User: A methionine on a target helix sits at the heart of this nanobody's site on an SCP2 domain-containing protein from the TACK group. What surrounds it?
Target: MCGSMGRVKEEFSKIVEAMNSIEEARKLLQGWDKVLQFEIEGEEPFYLKVEGGEAKLFDGKHEKPDLTFKGPEEVFYKMATGELDPTKAYMMRKYQIVGPLPEAIKFGRVLDAVRKAR
Starting nanobody: QVQLQESGGGLVQAGGSLRLSCAASGRTKRIVLAGWFRQAPGTEREFVAAIFSPDSSTYYADSVKGRFTISIDKAKNTVYLQMNSLKPEDTAVYYCAAVDDSDDDLFEFYWGQGTQVTVSS

Backbone model:
């Protein structure tokens, strides 16, 4: 089963590439050093690390994430593709956030900047 | 502990307007995300609108976009839903929901008791 990446992580790798190349997204990453953990039901965990204005994606679980996003694979896939708004989904209790909500909303703004520029 | 109290519901003719209010009281620090849901008999509770208080970003269900406006008065810890061009299908119990910064980076959801909106044809 070599080379099979979960479809959520696959979409996030495209998002990370865009986060690092799109000017408006890069501006939002400045001074925002955070580790965002994703614990997705039905997919291997991964985390996103923002450091020095650059975003990178890693397999597994980080020991001290700043935020943890938990929920069903389908919900995260739809959010990653832009089909489902993360704030609307959160209010509908479709996924959980562990950690400070304002920082999670900032990540949502980064995603929005990526979507609008593509 | 936060308590949410809705007001402003009632009976209105199609095409009319109502303004719902949701006052937050109790041991509040700050409402960061607030919204409105509605439920008609025999249906699931559905999302109507939400507002992210720090930057006033708003979110709407497709069925109400352009007719309903959510806003917040931060000084009064009160969330409003202005409902214009009301239709009979807007008839429901409207519930306020809020997420408050309670302690230790934990955010708790709070629900109001609901206020009835009835739109007659």
């Amino acid at each position: 089963m070599c080379g099979s990446m979960g479809r959520v992580k696959e979409e996030f790798s495209k998002i990370v590439e865009a986060m690092n190349s799109i000017e408006e997204a890069r501006k939002l990453l400045q001074g925002w050093d955070k580790v965002l953990q994703f614990e997705i039901e039905g997919e291997e965990p991964f985390y996103l690390k923002v450091e020095g204005g650059e975003a990178k994606l890693f397999d597994g679980k980080h020991e001290k994430p700043d935020l943890t996003f938990k929920g069903p694979e389908e919900v995260f896939y739809k959010m990653a593709t832009g089909e489902l708004d993360p704030t609307k989904a959160y209010m509908m209790r479709k996924y959980q956030i562990v950690g400070p909500l304002p920082e999670a909303i900032k990540f949502g703004r980064v995603l929005d900047a990526v979507r609008k520029a593509r | 502990q936060v308590q949410l109290q809705e007001s402003g519901g009632g009976l209105v003719q199609a095409g009319g307007s109502l303004r719902l209010s949701c006052a937050a009281s109790g041991r509040t620090k700050r409402i960061v995300l607030a919204g409105w849901f509605r439920q008609a008999p025999g249906t699931e509770r559905e999302f109507v609108a939400a507002i992210f208080s720090p930057d006033s970003s708003t979110y709407y269900a497709d069925s109400v976009k352009g007719r309903f406006t959510i806003s917040i008065d931060k000084a009064k810890n009160t969330v409003y839903l202005q409902m214009n061009s009301l239709k009979p299908e807007d008839t429901a119990v409207y519930y306020c929901a809020a997420v408050d910064d309670s302690d230790d980076d934990l955010f708790e959801f709070y629900w109001g008791q609901g206020t009835q909106v009835t739109v007659s044809s």

Advisor: That is target M91, which the binder's L33, F37, F47, A50 and F109 close around. Nearby, binder F107 lies across target G99 to P102. Every structure and binding verdict here is computed, not measured. Numbering runs sequentially along each chain, without an antibody scheme. Mutations are always in the binder, and the reference is the best design so far.

User: L33 in CDR1 rests on target T87, Y90 and M91, while D105 in CDR3 grazes target G99. How does L33I with D105Q rank against the start?

Advisor: The start is predicted to bind more strongly and remains the reference. The variant has no reliable pose, so contacts cannot explain why.

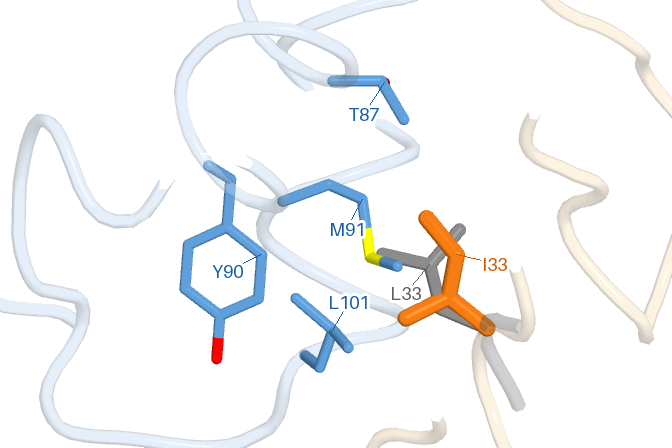
L33I overlaid on the earlier pose, with the old side chain gray, the new one orange and target T87, Y90, M91 and L101 blue. Here and below, any dashes link polar atoms that lie close in one sampled model; the text counts only contacts that most of the models share.

User: Would L33F, G35L, F52V and A97L compromise the hold? G35 skims target M91, F52 in CDR2 meets target I105, and A97 has no steady partner.

Advisor: Yes, the predicted hold weakens, and the placement is uncertain. Extra bulk near target M91 may crowd the site, but no mutation is isolated.

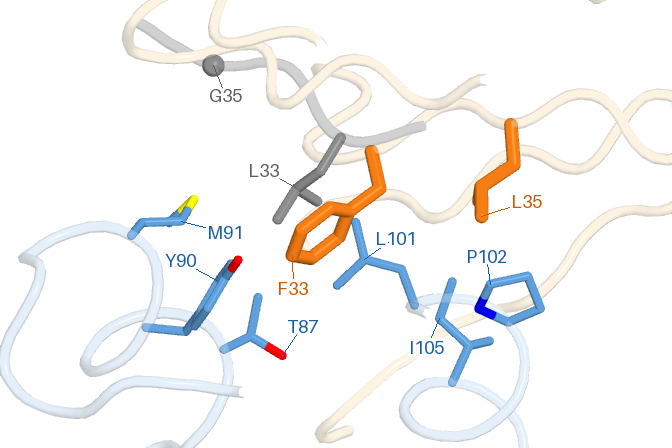
L33F and G35L near target T87, Y90 and M91.

User: Is binding lost with A97Y and D105L, at CDR3 positions that make little or no contact?

Advisor: Yes, predicted binding declines. With no dependable model of the complex, the cause stays open.

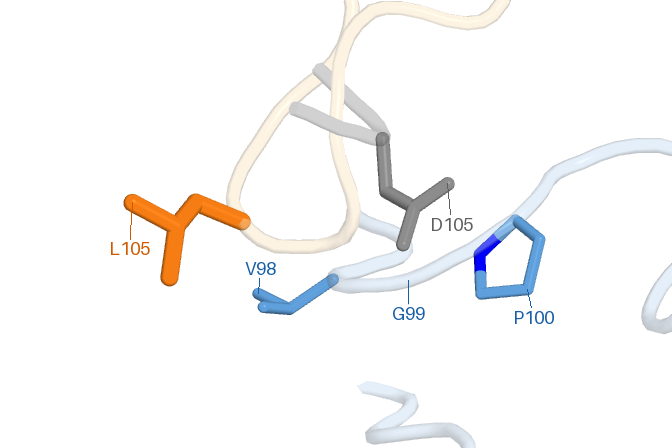
D105L overlaid on the earlier pose, beside target V98, G99 and P100.

User: Y59 in CDR2 touches target D85 and hydrogen-bonds to target T87. Would ordering Y59H with D105T give me a better binder?

Advisor: No, a worse one is expected. No clear pose emerges, though the smaller histidine might cover that patch less well.

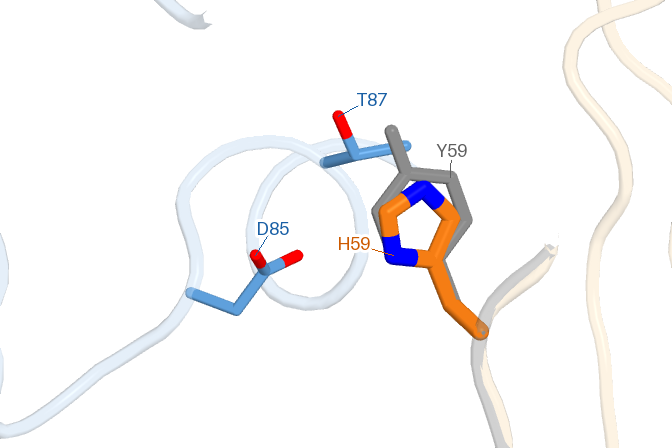
Y59H overlaid on the earlier pose, beside target D85 and T87.

User: L33 and A50 both touch target M91. Which binds more strongly, L33V with A50I or the reference?

Advisor: The reference, by prediction. The variant cannot be placed with confidence; redistributing bulk may spoil the fit around the methionine.

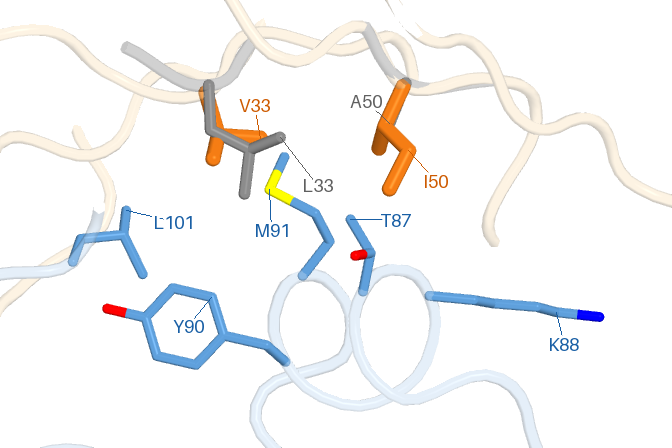
L33V and A50I overlaid on the earlier pose, near target T87, Y90 and M91.

User: In CDR3, F107 covers target G99 to P102, and F109 meets target Y90, M91 and R93. Would F107I with F109E loosen the grip?

Advisor: Yes, the modelled grip loosens. There is no trustworthy pose, but removing both rings plausibly sacrifices nonpolar packing.

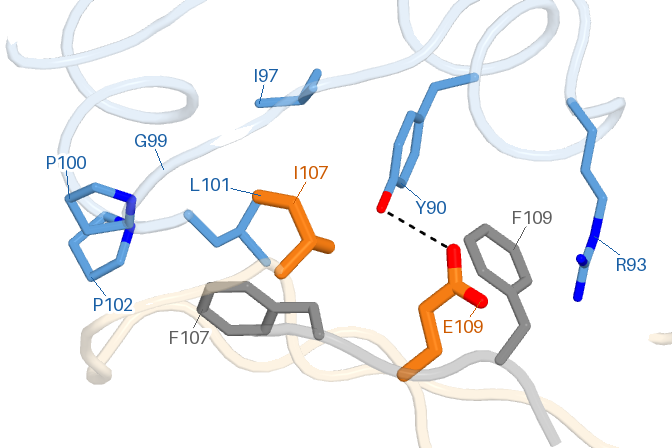
F107I and F109E with target Y90, R93 and G99 to P102.

User: V32 in CDR1 only brushes target L101, which F107 also contacts. Is binding lost with V32Y and F107H?

Advisor: No, a large gain is predicted, and this becomes the reference. Y32 lies against target P102. H107 hydrogen-bonds to target Y90 and the backbone of target I97 and G99. Elsewhere, binder D62 forms a salt bridge with target K88, V99 reaches target M91, and D101 bonds to the target L101 backbone. Histidine probably suits this spot because its ring satisfies polar groups that phenylalanine cannot, though the mutations share the credit.

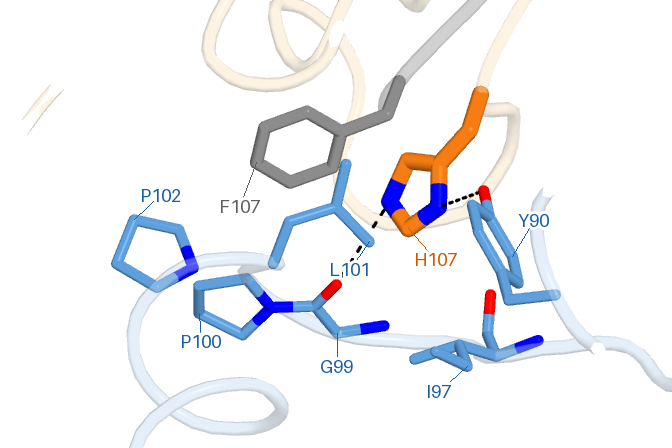
F107H among target Y90, I97, G99 and L101.

User: Y32 now touches target P102, and D104 makes a backbone hydrogen bond with target G99. Is Y32I with D104N a better one to order?

Advisor: No, it is predicted to be equivalent, so the reference stays. I32 still meets target P102, while N104 only grazes target G99. Binder L33 picks up target L101, perhaps offsetting losses that include the D62 salt bridge.

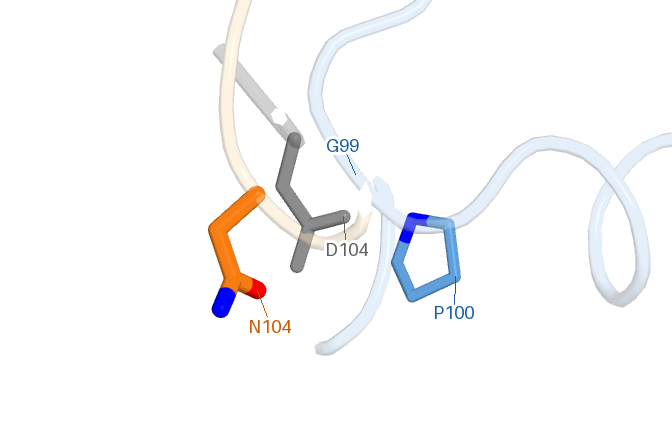
D104N beside target G99 and P100.

User: Rank L33I, Y59F, D100A and D101Q against the reference. L33 and Y59 share target T87, D100 has no steady contact, and D101 bonds to the target L101 backbone.

Advisor: The variant appears stronger in the predictions and becomes the reference. Q101 hydrogen-bonds to the backbone of both target G99 and L101, plausibly because an amide donates as well as accepts. I33 keeps target Y90 and M91, F59 keeps target T87, and A100 stays clear. Their separate contributions are unknown.

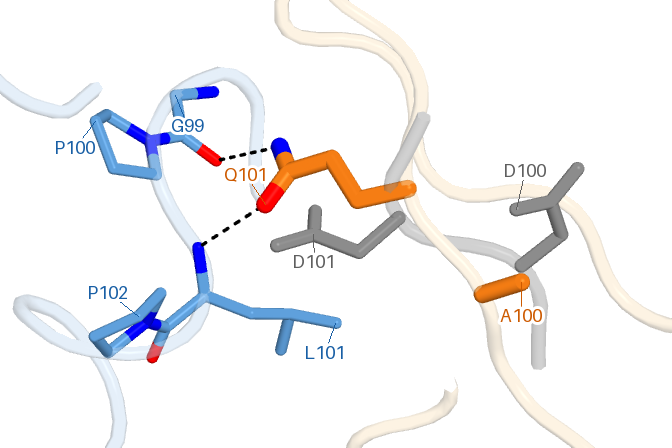
D101Q and D100A near target G99 to P102.

User: Y32 touches target L101 and P102, and V99 in CDR3 sits against target Y90 and M91. Would Y32F with V99Q compromise the hold?

Advisor: Yes, severely, according to the prediction. F32 keeps its partners, and Q99 bonds to target Y90 but leaves the methionine. The pose shifts and binder Q101 loses its backbone bonds, suggesting that a longer, polar residue fits poorly at binder position 99.

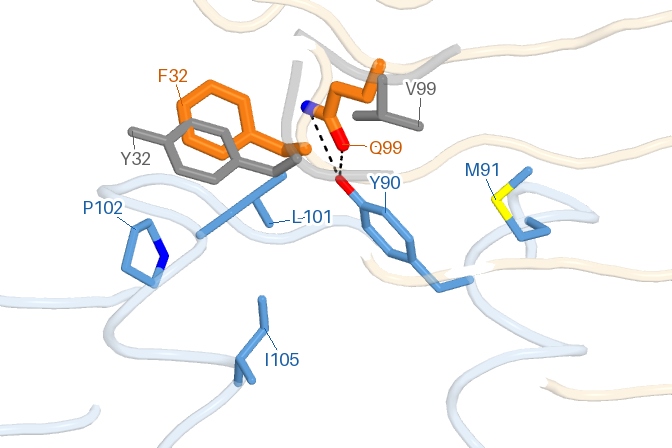
V99Q and Y32F with target Y90, M91, L101 and P102.

User: F52 contacts target T87 and I105, and D105 pairs backbone to backbone with target G99. Does binding suffer with F52L and D105L?

Advisor: No, predicted binding improves, and both carry forward. L52 keeps target I105, while L105 only skims target G99. The contacts do not explain the gain. D105L also appears in the weaker variant with A97Y, so its company probably matters.

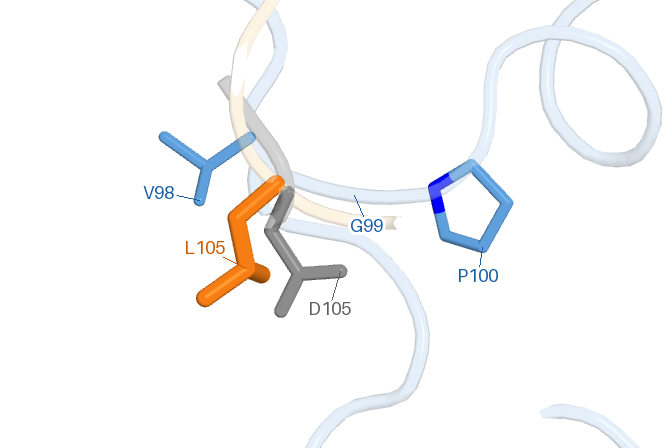
D105L beside target V98, G99 and P100.

User: I33 and V99 both rest on target Y90 and M91. Would ordering I33L with V99P get me a better binder?

Advisor: No, a far worse one is predicted. L33 retains both partners, but P99 loses target M91, and binder Q101 again loses its backbone bonds. Proline may bend CDR3 away from a useful shape.

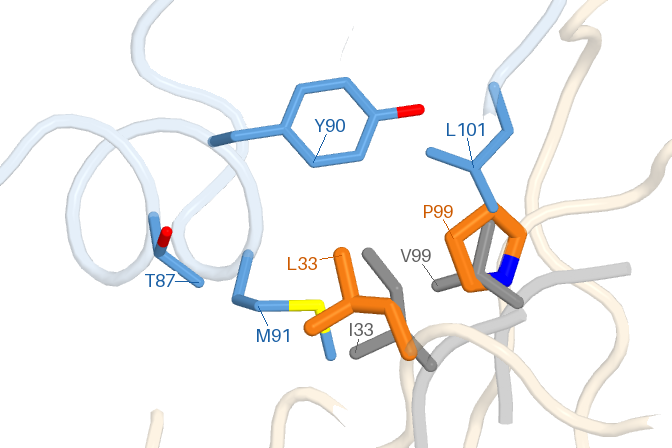
I33L and V99P near target Y90, M91 and L101.

User: Y32 meets target L101 and P102, L52 target I105, and F59 target D85 and T87; D104 now has no steady contact. How do Y32D, L52Y, F59Y and D104P rank together?

Advisor: The reference is predicted to bind far more strongly. D32 loses target P102, which Y52 picks up, while Y59 leaves its patch and P104 makes only glancing contact. Binder F47 also loses target M91 and M92. Charge beside a nonpolar surface and added CDR2 bulk could both contribute.

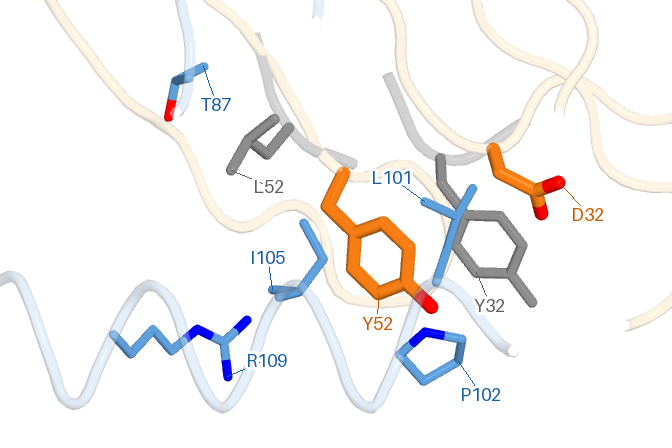
L52Y and Y32D with target L101, P102 and I105.

User: Would Y32D, V99I and Q101M weaken the hold? Y32 and V99 make the nonpolar contacts just described, and Q101 bonds to the target G99 and L101 backbone.

Advisor: Yes, the computed hold is far weaker. D32 and I99 keep their partners, but M101 merely brushes target G99 and P100. Methionine cannot replace the amide's hydrogen bonds, and aspartate probably pays a price for shedding water.

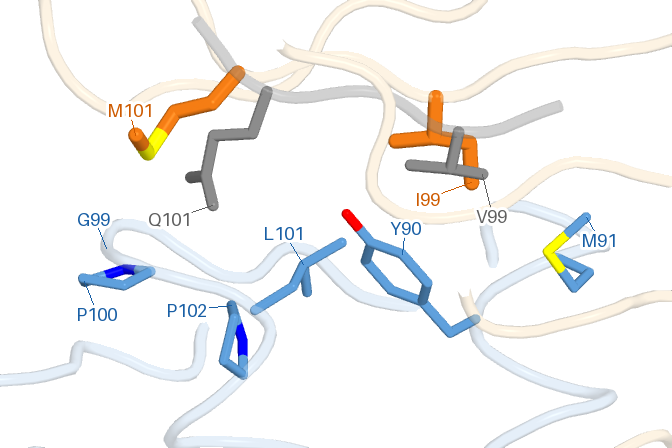
V99I and Q101M with target Y90, M91, G99 and P100.

User: V99 lies against target Y90 and M91, and F109 against target Y90 and R93. Is binding lost with V99I and F109D?

Advisor: Yes, predicted binding drops. I99 keeps its contacts, and D109 gains a salt bridge with target R93 but leaves target Y90. The charge pair may not repay the lost aromatic packing, though the larger I99 could also cost something.

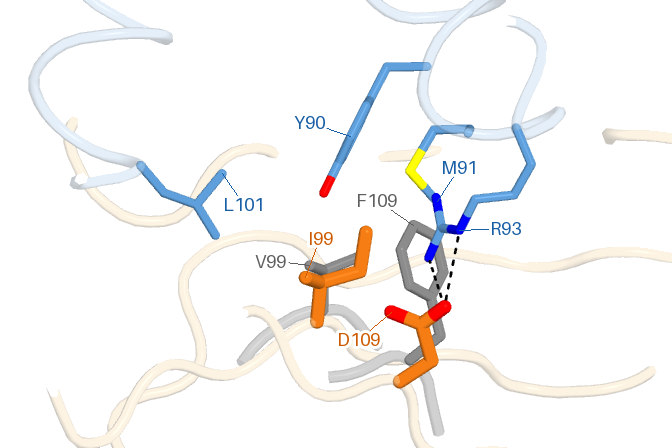
V99I and F109D with target Y90, M91 and R93.

User: P54 in CDR2 touches target I105, while S53 and S102 have no steady partners. Would S53R, P54D and S102I make a better binder to order?

Advisor: Yes, a better one is expected, and it becomes the reference. None of the new side chains steadily touches the target. Binder A50, F59 and L105 gain contact with target M91, K88 and V98 respectively, while L52 leaves target I105 and H107 loses its bond to target G99. The benefit may be indirect, through loop shape.

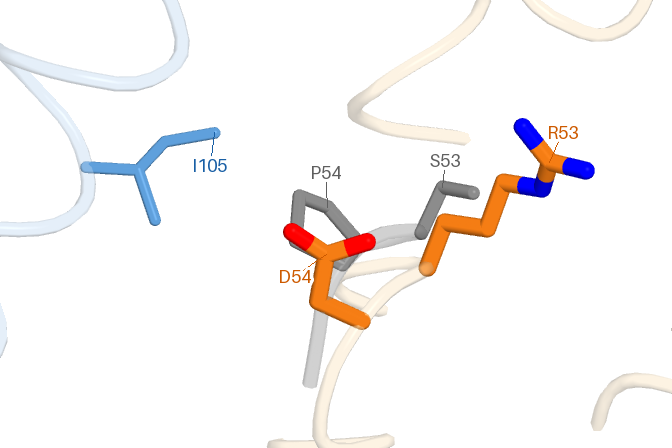
P54D and S53R near target I105.

User: F59 covers target D85, T87 and K88, and H107 bonds to target Y90 and the target I97 backbone. Which is stronger, F59N with H107E or the reference?

Advisor: The reference, by a wide predicted margin. N59 retains only target T87 and E107 only target Y90. The pose shifts, and binder Y60 and D62 let go of target K88. The rings probably supply packing that these polar replacements cannot.

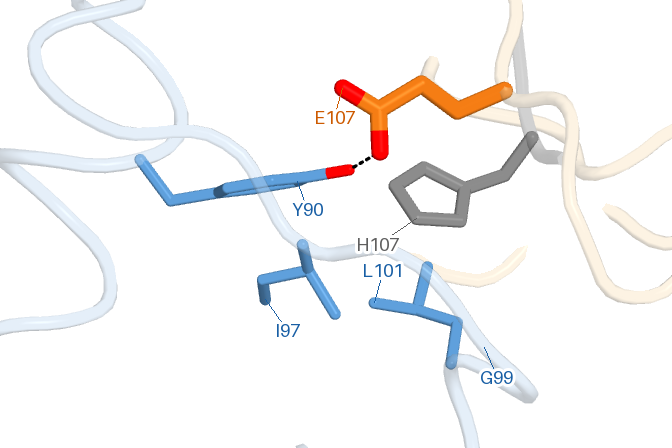
H107E among target Y90, I97, G99 and L101.

User: Which design is best overall?

Advisor: The one carrying V32Y, L33I, F52L, S53R, P54D, Y59F, D100A, D101Q, S102I, D105L and F107H. It is predicted to bind far better than the start, with a confidently modelled interface.
Its sequence: QVQLQESGGGLVQAGGSLRLSCAASGRTKRIYIAGWFRQAPGTEREFVAAILRDDSSTFYADSVKGRFTISIDKAKNTVYLQMNSLKPEDTAVYYCAAVAQIDDLLHEFYWGQGTQVTVSS

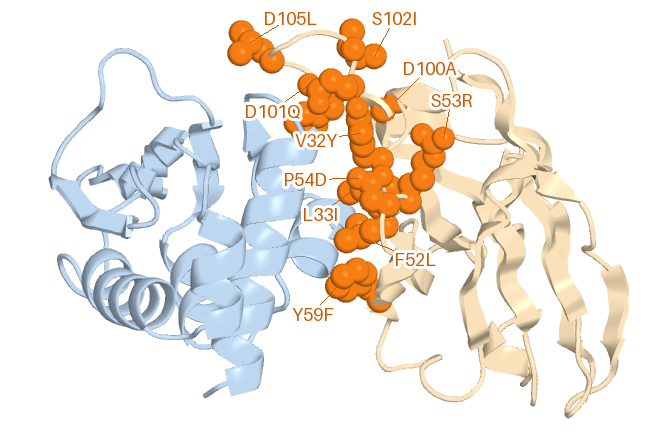
The final complex, with the target pale blue, the binder pale orange and side chains that differ from the start as orange spheres.

User: What does this target want from a binder?

Advisor: The predictions favor a close nonpolar fit around target Y90 and M91, supplied by binder I33, F37, F47, A50, V99 and F109. Along the target backbone from I97 to L101, they favor side chains that both donate and accept hydrogen bonds, namely binder Q101 and H107. At the edges, they favor tyrosine or isoleucine at binder position 32 against target P102, and phenylalanine at 59 over target T87, with binder Y60 and D62 holding target K88.

They disfavor acidic residues at binder positions 32, 107 and 109, smaller polar residues at 59, methionine at 101, and every replacement tried for V99. Because the mutations always come in groups, each single-position preference remains an inference.